# Computed Substitutions in a Minibinder for a Lipocalin-like Protein

The target is a lipocalin-like protein from Chitinophagaceae, and the binder is a small helical protein.

Target sequence: MKKLLLLILLPLLAATTGCKKMIEKKIEAELMNAITSGAWYVEHYRENATDITASFNDYEFRFQRDGTVQGLRNGHEPDKGTWQGNLENASISALFPTATDPLKKVNGHWKITDSYMDYVEAEMSIQGGKNILHLRKK

Starting binder sequence, the first template: DDEDEEAKAKFKRNAFFFLAEVMVEDLLRKVREKPGSELAEEIEYLAEEAYKAFVDRVKASEPPSDTLLAQFIQGIEQLEEILESQ

A model of the two together, with the target as the first chain:
Amino acid sequence: MKKLLLLILLPLLAATTGCKKMIEKKIEAELMNAITSGAWYVEHYRENATDITASFNDYEFRFQRDGTVQGLRNGHEPDKGTWQGNLENASISALFPTATDPLKKVNGHWKITDSYMDYVEAEMSIQGGKNILHLRKK
Amino acid sequence: DDEDEEAKAKFKRNAFFFLAEVMVEDLLRKVREKPGSELAEEIEYLAEEAYKAFVDRVKASEPPSDTLLAQFIQGIEQLEEILESQ
Repeated sequence: MKKLLLLILLPLLAATTGCKKMIEKKIEAELMNAITSGAWYVEHYRENATDITASFNDYEFRFQRDGTVQGLRNGHEPDKGTWQGNLENASISALFPTATDPLKKVNGHWKITDSYMDYVEAEMSIQGGKNILHLRKK
Repeated sequence: DDEDEEAKAKFKRNAFFFLAEVMVEDLLRKVREKPGSELAEEIEYLAEEAYKAFVDRVKASEPPSDTLLAQFIQGIEQLEEILESQ
């Protein structure tokens, strides 16, 4: 039994050329599952040197597989937008085309600096500095 | 630049850990559906040891190795197939 299990675990080195696409598909599927499950809130937002996290206290975000995202204020839909992730560049972009502040401040191209299944930390370069955004699952 | 590449490598490494964790948890959930099975207990041990070894090897890699992840995925899938075959 144990020697058979070890022998089963050895064989499959020959398929390395197809592995990258398979890996990317599996990773994308699980990241998509994590992103689109439940609701996200703003754990931290720093606009350059100013912590404006409190401006987002009533907001949550729900991402959809079709590339849409909802920004809800107190359970209401204040705006709909679009989002797109890029696995190779470790980035996520969002656009709420008619949003006003504070929701408008989420618009742009965010470089992911840390993430796991229930949180994302990202930054965006701006003129004269950067914005920092941390999202966490409720 | 070098900071961008470091962030990309970190993201990829965490994505590898995330996928591995999901696959192991899915397998262990099936193991728990078969209490008292010696085969299921052996599969649990092998899956946990494979996960530990995978994590250690990925942490030692720079950049994270696609080959290591592919081998891990195939190993977990083989354990799942054996478990389902009883």

All structures and binding effects described here were computed, and none was measured in a laboratory.

## Lys8 to Ala, Asn14 to Phe, Gln74 to Val

This triple mutant was expected to bind the target far more weakly than the template, which therefore stayed in place. On binder helix 1, Lys8 had rested against the target's Asn89, whereas Ala8 only grazed Glu88 and Ala90. Asn14, further along the same helix, had hydrogen-bonded to the target's Asp114 and to the backbone of Ser115. Phe14 lay against Ser115 and Tyr116 instead. On helix 3, Val74 lost Gln74's contact with the target's Leu12. A likely factor is that Phe cannot replace the side-chain hydrogen bonds of Asn, but the three substitutions were not separated.

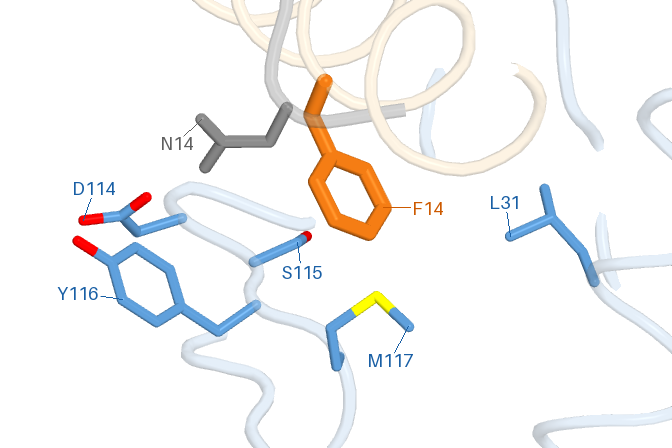
Close-up of Asn14 to Phe, with the old side chain in gray, the new one in orange and target residues Leu31, Asp114, Ser115, Tyr116 and Met117 in blue. These views use one predicted model apiece and draw its polar contacts as dashes; the text counts only contacts that most of the models share.

## Glu77 to Lys

It seems that this mutant would bind the target less strongly than the template, so the computed result left the template as it was. Glu77, on binder helix 3, had formed a salt bridge with the target's Lys26. Lys77 put a second positive charge beside that residue. Because this substitution was made alone, the predicted loss belongs to it, and the likely reason is attraction turned into repulsion.

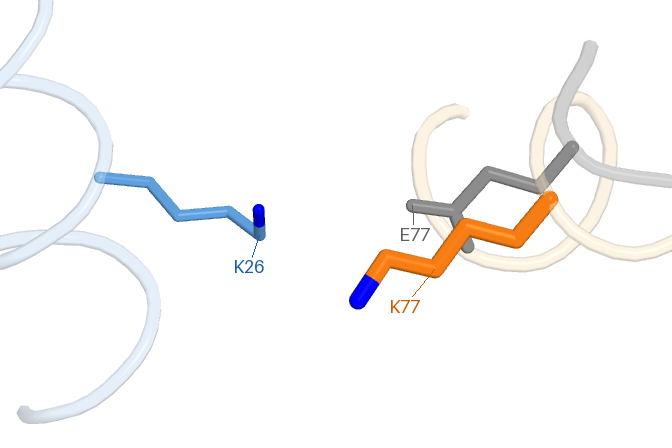
Close-up of Glu77 to Lys, with target residue Lys26.

## Lys8 to Glu, Lys10 to Asp, Leu19 to Ile

Against the target, these three substitutions on helix 1 made for a much worse binder by prediction, and the template was kept. In the template, Lys8 touched the target's Asn89, Lys10 formed a salt bridge with Asp114, and Leu19 sat against Lys26 and Ile27. The mutant's placement on the target was too uncertain for its new contacts to be read. One plausible contributor is the acidic residue at position 10, which would face the target's acidic Asp114 if the binder docked as before.

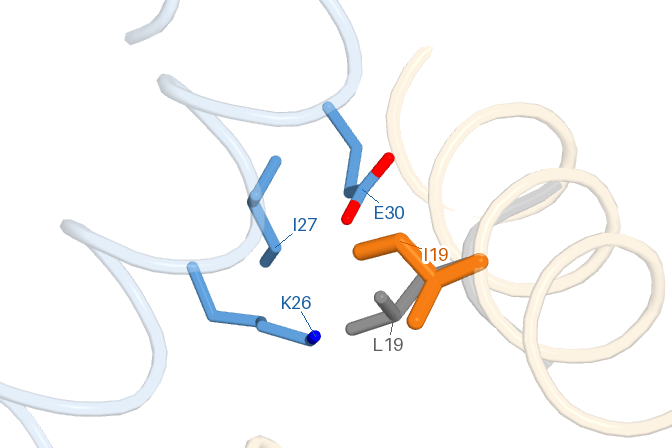
Close-up of Leu19 to Ile, with target residues Lys26, Ile27 and Glu30.

## Asp66 to Glu

There was reason to expect that this substitution would make binding neither appreciably stronger nor weaker, and the template was not replaced. Asp66, at the start of helix 3, had made only slight contact with the target's Lys20 and Ile23. The longer Glu66 reached Lys20 more fully but also came near the target's Glu24. The favorable and unfavorable charges may have roughly offset each other.

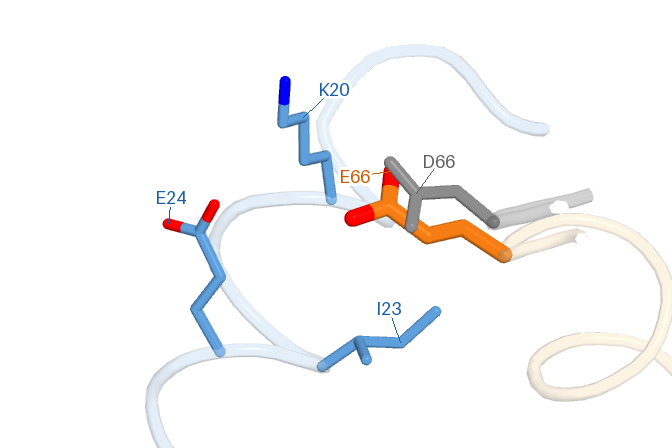
Close-up of Asp66 to Glu, with target residues Lys20, Ile23 and Glu24.

## Glu21 to Asp, Ala70 to Lys, Gly75 to Ser

With these three substitutions, binding to the target was predicted to get worse, and the template carried on unchanged. On helix 1, Asp21 preserved Glu21's hydrogen bond to the target's Tyr116. On helix 3, Ala70 had sat against the target's Cys19, but Lys70 merely brushed Ile23. Gly75 had only skimmed the target's Leu9, and Ser75 made no lasting contact. A charged Lys probably suits the space beside Cys19 and Ile23 less well than a small Ala, although the trio does not isolate that effect.

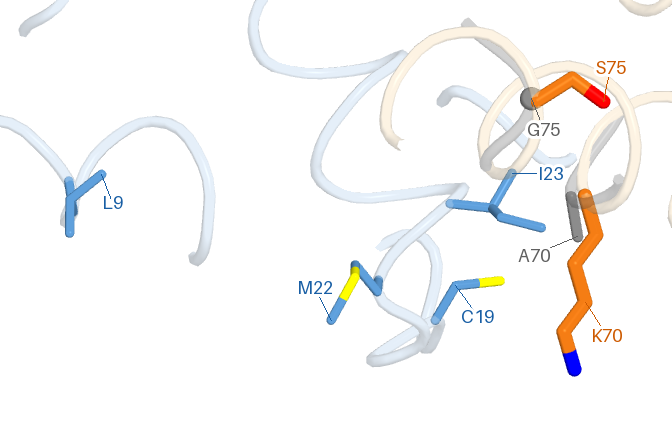
Close-up of Ala70 to Lys and Gly75 to Ser, with target residues Leu9, Cys19, Met22 and Ile23.

## Gln78 to Met

With Met78 introduced, the predicted affinity of the binder for the target held roughly steady, and the template remained. Gln78, on helix 3, had lain at the fringe of the target's Ile8, Leu9 and Leu12, touching them only lightly. Met78 made no lasting contact with the target at all. With so little contact to lose, a small effect is unsurprising.

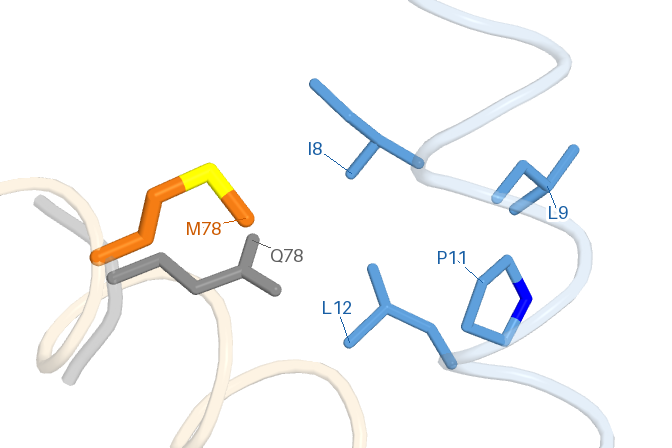
Close-up of Gln78 to Met, with target residues Ile8, Leu9, Pro11 and Leu12.

## Lys10 to Arg

This substitution was expected to leave the strength of the complex about the same, so the template did not change. Lys10, on helix 1, had held the target's Asp114 through a salt bridge. Arg10 gave that up and hydrogen-bonded to the backbone of the neighboring Thr113. Both residues are positively charged and can hydrogen-bond, which may be why the exchange was tolerated.

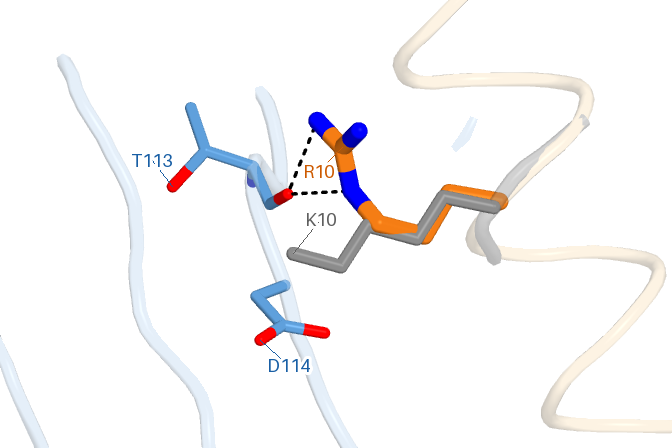
Close-up of Lys10 to Arg, with target residues Thr113 and Asp114.

## Leu39 to Met

It seems that this mutant would bind the target about as strongly as the template, which was retained on the computed result. Position 39 lies in a loop between helices 1 and 2. Neither Leu39 nor Met39 settled against the target, and both are hydrophobic, so there was little reason for a large change.

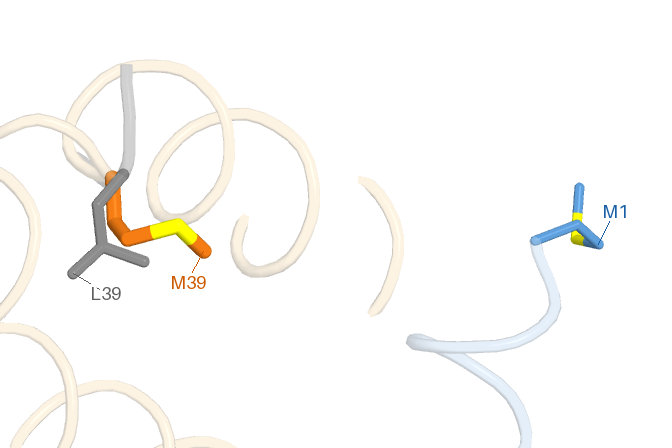
Close-up of Leu39 to Met, with target residue Met1.

## Phe16 to Leu, Glu21 to Lys, Ile73 to Leu

Against the target, this combination made for a far worse binder by prediction, and the template was left alone. On helix 1, Leu16 still touched the target's Ile27, as Phe16 had. Lys21 lost Glu21's hydrogen bond to Tyr116 and only skimmed that residue and Met117. On helix 3, Ile73 had rested on the target's Met22 and Lys26, while Leu73 moved to Ile23. The lost hydrogen bond may have contributed, but the shares of the three substitutions cannot be told apart.

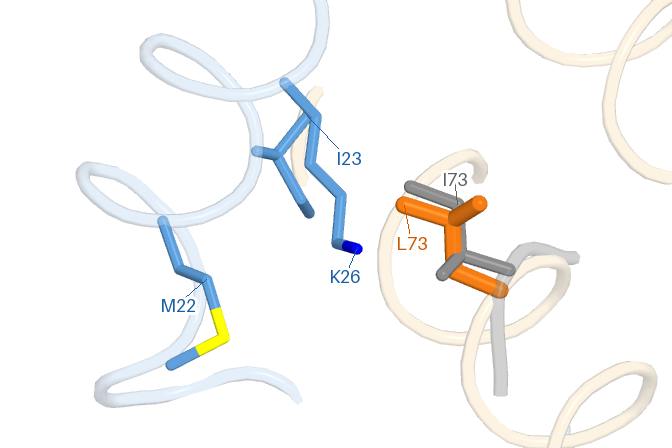
Close-up of Ile73 to Leu, with target residues Met22, Ile23 and Lys26.

## Lys10 to Met, Phe11 to Leu, Phe17 to Tyr

There was reason to expect these helix 1 substitutions to make binding much weaker, and the template was not altered. Lys10 had paired with the target's Asp114, Phe11 had filled a patch formed by Leu87, Ala90 and Ile112, and Phe17 had lightly touched Tyr116. The mutant could not be placed on the target with confidence, so its new contacts say little. Uncharged Met10 could not form the salt bridge to Asp114, which may be part of the cause.

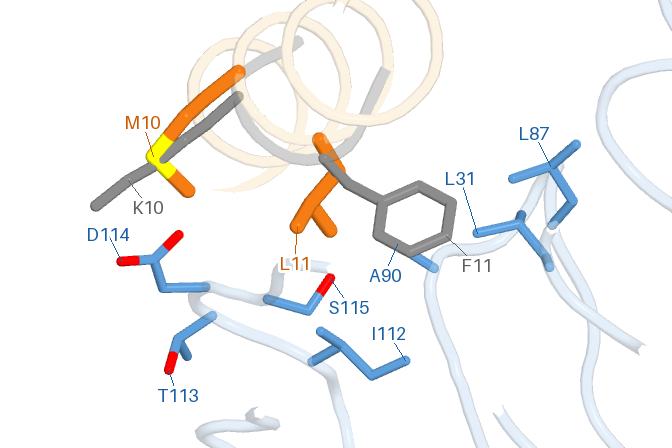
Close-up of Phe11 to Leu and Lys10 to Met, with target residues Leu31, Leu87, Ala90, Ile112, Thr113, Asp114 and Ser115.

## Ile82 to Asn

With Asn82 in place, predicted binding to the target stayed about where it was, and so did the template. Ile82, near the end of helix 3, had lain against the target's Leu5. The polar Asn82 gave up that contact and only grazed Leu7. The hydrophobic contact at this end of the helix apparently contributed little.

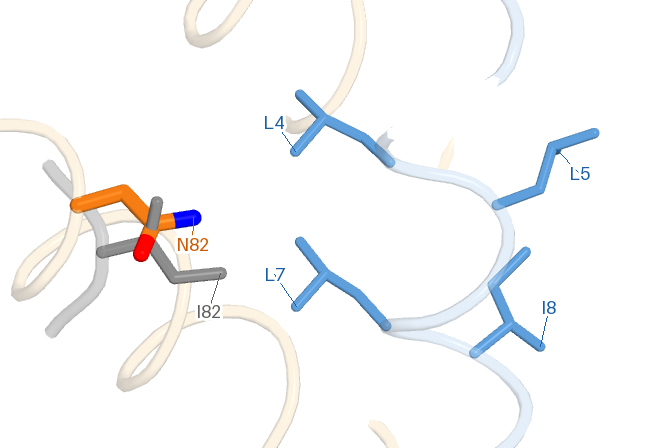
Close-up of Ile82 to Asn, with target residues Leu4, Leu5, Leu7 and Ile8.

## Asp4 to Glu, Lys10 to Tyr, Ala70 to Trp

With these substitutions introduced, the predicted affinity of the binder for the target fell, and the template was kept. On helix 1, Glu4 maintained Asp4's salt bridge with the target's Lys111. Tyr10 still touched Asp114 but lost the salt bridge Lys10 had made. On helix 3, Trp70 spread from Cys19 to Thr16, Met22 and Ile23. The added contact did not bring a predicted gain, and the missing charge at position 10 is one possible reason.

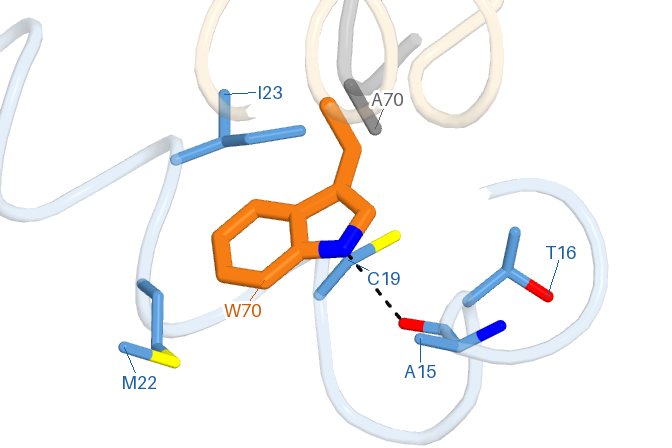
Close-up of Ala70 to Trp, with target residues Ala15, Thr16, Cys19, Met22 and Ile23.

## Phe18 to Gln

This substitution was expected to strengthen the complex with the target, so the mutant became the new template. Phe18, on helix 1, had lain against the target's Glu30, Leu31, Ala34, Tyr116 and Met117. Gln18 left Leu31 and Ala34 but hydrogen-bonded to Glu30 and to the backbone of Met117. Nearby, the binder's Phe11 and Ala15 gained contact with Leu31. Since this was the only substitution, the predicted gain belongs to it. A polar side chain probably suits the mixed surface around Glu30 better than Phe does.

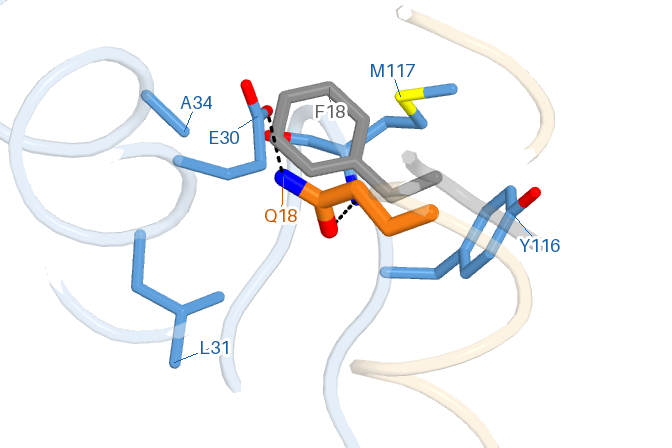
Close-up of Phe18 to Gln, with target residues Glu30, Leu31, Ala34, Tyr116 and Met117.

## Phe11 to Tyr, Phe16 to Tyr, Gln18 to Arg

It seems that this mutant would bind the target far less strongly than the template, which by that prediction kept Gln18. All three positions are on helix 1. Tyr11 kept the target's Leu87, Ala90 and Ile112 but lost Leu31, while Tyr16 held the same Ile23 and Ile27 as Phe16. Arg18 touched Ala34 and Met117 but made neither of Gln18's hydrogen bonds. Losing those bonds may have mattered, though the drop cannot be assigned to one substitution.

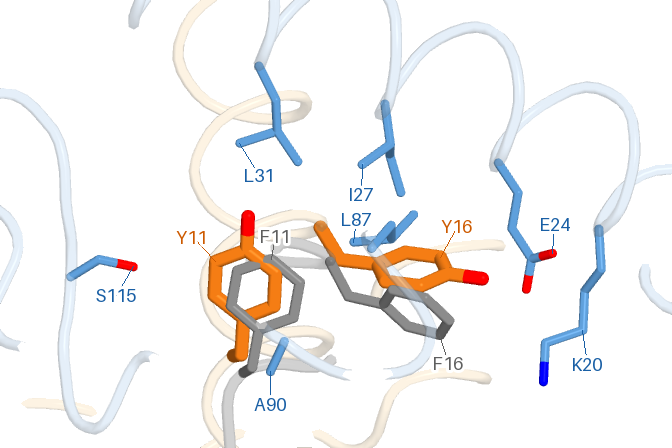
Close-up of Phe11 to Tyr and Phe16 to Tyr, with target residues Lys20, Glu24, Ile27, Leu31, Leu87, Ala90 and Ser115.

## Ala7 to Arg, Leu39 to Tyr, Gly75 to Leu

Against the target, this trio made for a better binder by prediction, and it was carried forward as the template. On helix 1, Ala7 had only brushed the target's Ile112. Arg7 hydrogen-bonded to the backbones of Asn89, Ala90 and Ile112, despite sitting near the like-charged Lys111. In the loop, Tyr39 gained contact with the target's Leu4. On helix 3, Leu75 reached Ile8, which Gly75 had not. The new hydrogen bonds and hydrophobic contacts plausibly helped together, but their separate shares are unknown.

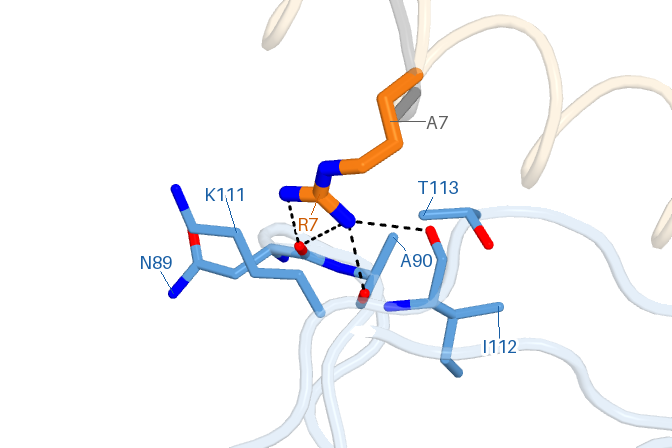
Close-up of Ala7 to Arg, with target residues Asn89, Ala90, Lys111, Ile112 and Thr113.

## Gln78 to Met, in the Current Template

There was reason to expect that this substitution, now made beside Leu75, would leave binding about as strong as before, and the template stood. Gln78 had lightly touched the target's Ile8, Pro11 and Leu12, and Met78 again found no lasting contact. The binder's Ile82 also lost its hold on Ile8. As in the earlier background, the position seemed to matter little.

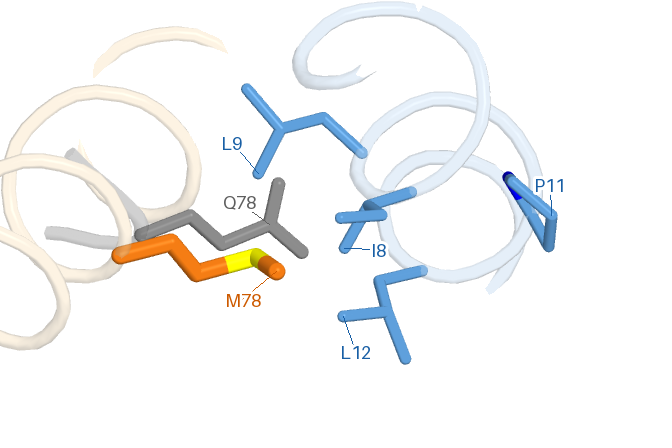
Close-up of Gln78 to Met in the later template, with target residues Ile8, Leu9, Pro11 and Leu12.

## Glu48 to Arg

With Arg48, predicted binding to the target stayed about the same, and the template was not replaced. Position 48, on helix 2, made no lasting contact with the target either before or after the substitution. Some contacts elsewhere on the binder disappeared, but the computed outcome barely registered them. Even a reversal of charge probably matters little this far from the target.

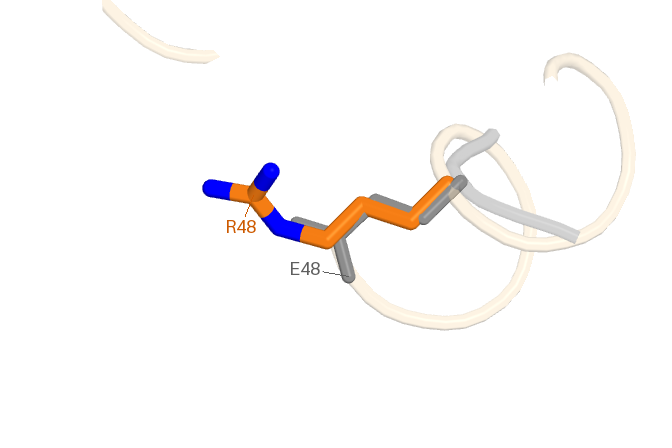
Close-up of Glu48 to Arg, with no target residue near enough to be drawn.

## The Final Design

The best design overall was the last template, which combined Phe18 to Gln with Ala7 to Arg, Leu39 to Tyr and Gly75 to Leu. It was predicted to bind far more strongly than the starting binder, and its placement on the target was modelled with confidence.

Final binder sequence: DDEDEERKAKFKRNAFFQLAEVMVEDLLRKVREKPGSEYAEEIEYLAEEAYKAFVDRVKASEPPSDTLLAQFIQLIEQLEEILESQ

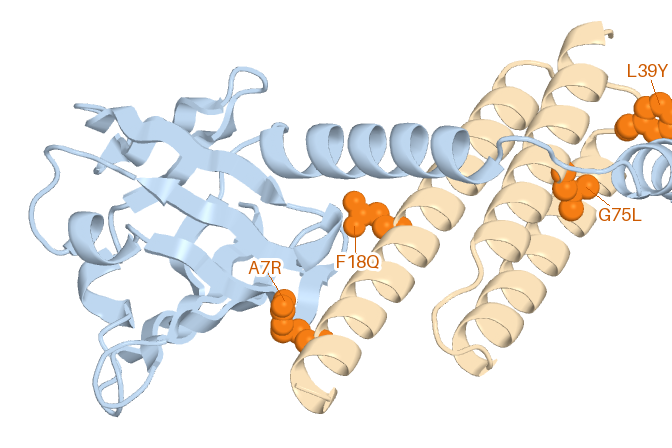
The whole final complex, with the target in pale blue, the binder in pale orange and the side chains that differ from the start as orange spheres.

## What This Target Wants from a Binder

The predictions favored a binder whose helix 1 carried most of the polar pairing. At position 10, a positive charge near the target's Asp114 was favored. Arg replaced Lys without a clear change, while Asp, Met and Tyr appeared only in weaker combinations. At position 14, Asn supplied hydrogen bonds to Asp114 and Ser115, and Phe appeared only in a much weaker trio. At position 7, Arg was part of a favorable trio, so its own value remained unproven.

Position 18 gave the clearest lesson. Gln, which hydrogen-bonded to Glu30 and Met117, was predicted to beat the larger, hydrophobic Phe. Arg there appeared only in a much weaker group.

Hydrophobic side chains suited other parts of the surface. Phe11 covered Leu31, Leu87, Ala90 and Ile112, and Phe16 met Ile27. Their replacements by Leu or Tyr occurred only in losing groups, so keeping Phe was the cautious choice rather than a proven need.

On helix 3, the predictions favored an acidic residue at position 77, facing the target's Lys26, and clearly disfavored Lys there. Small Ala70 was the safer choice, since Lys and Trp both came in weaker groups. Leu75 and the loop's Tyr39 belonged to the favorable trio, but neither was tested alone.

Positions 48, 66, 78 and 82 tolerated the single substitutions tried, so they offered room for change but little expected gain. Above all, the predictions advised against placing like charges together at position 77, and against assuming that a larger side chain or more contact would mean stronger binding.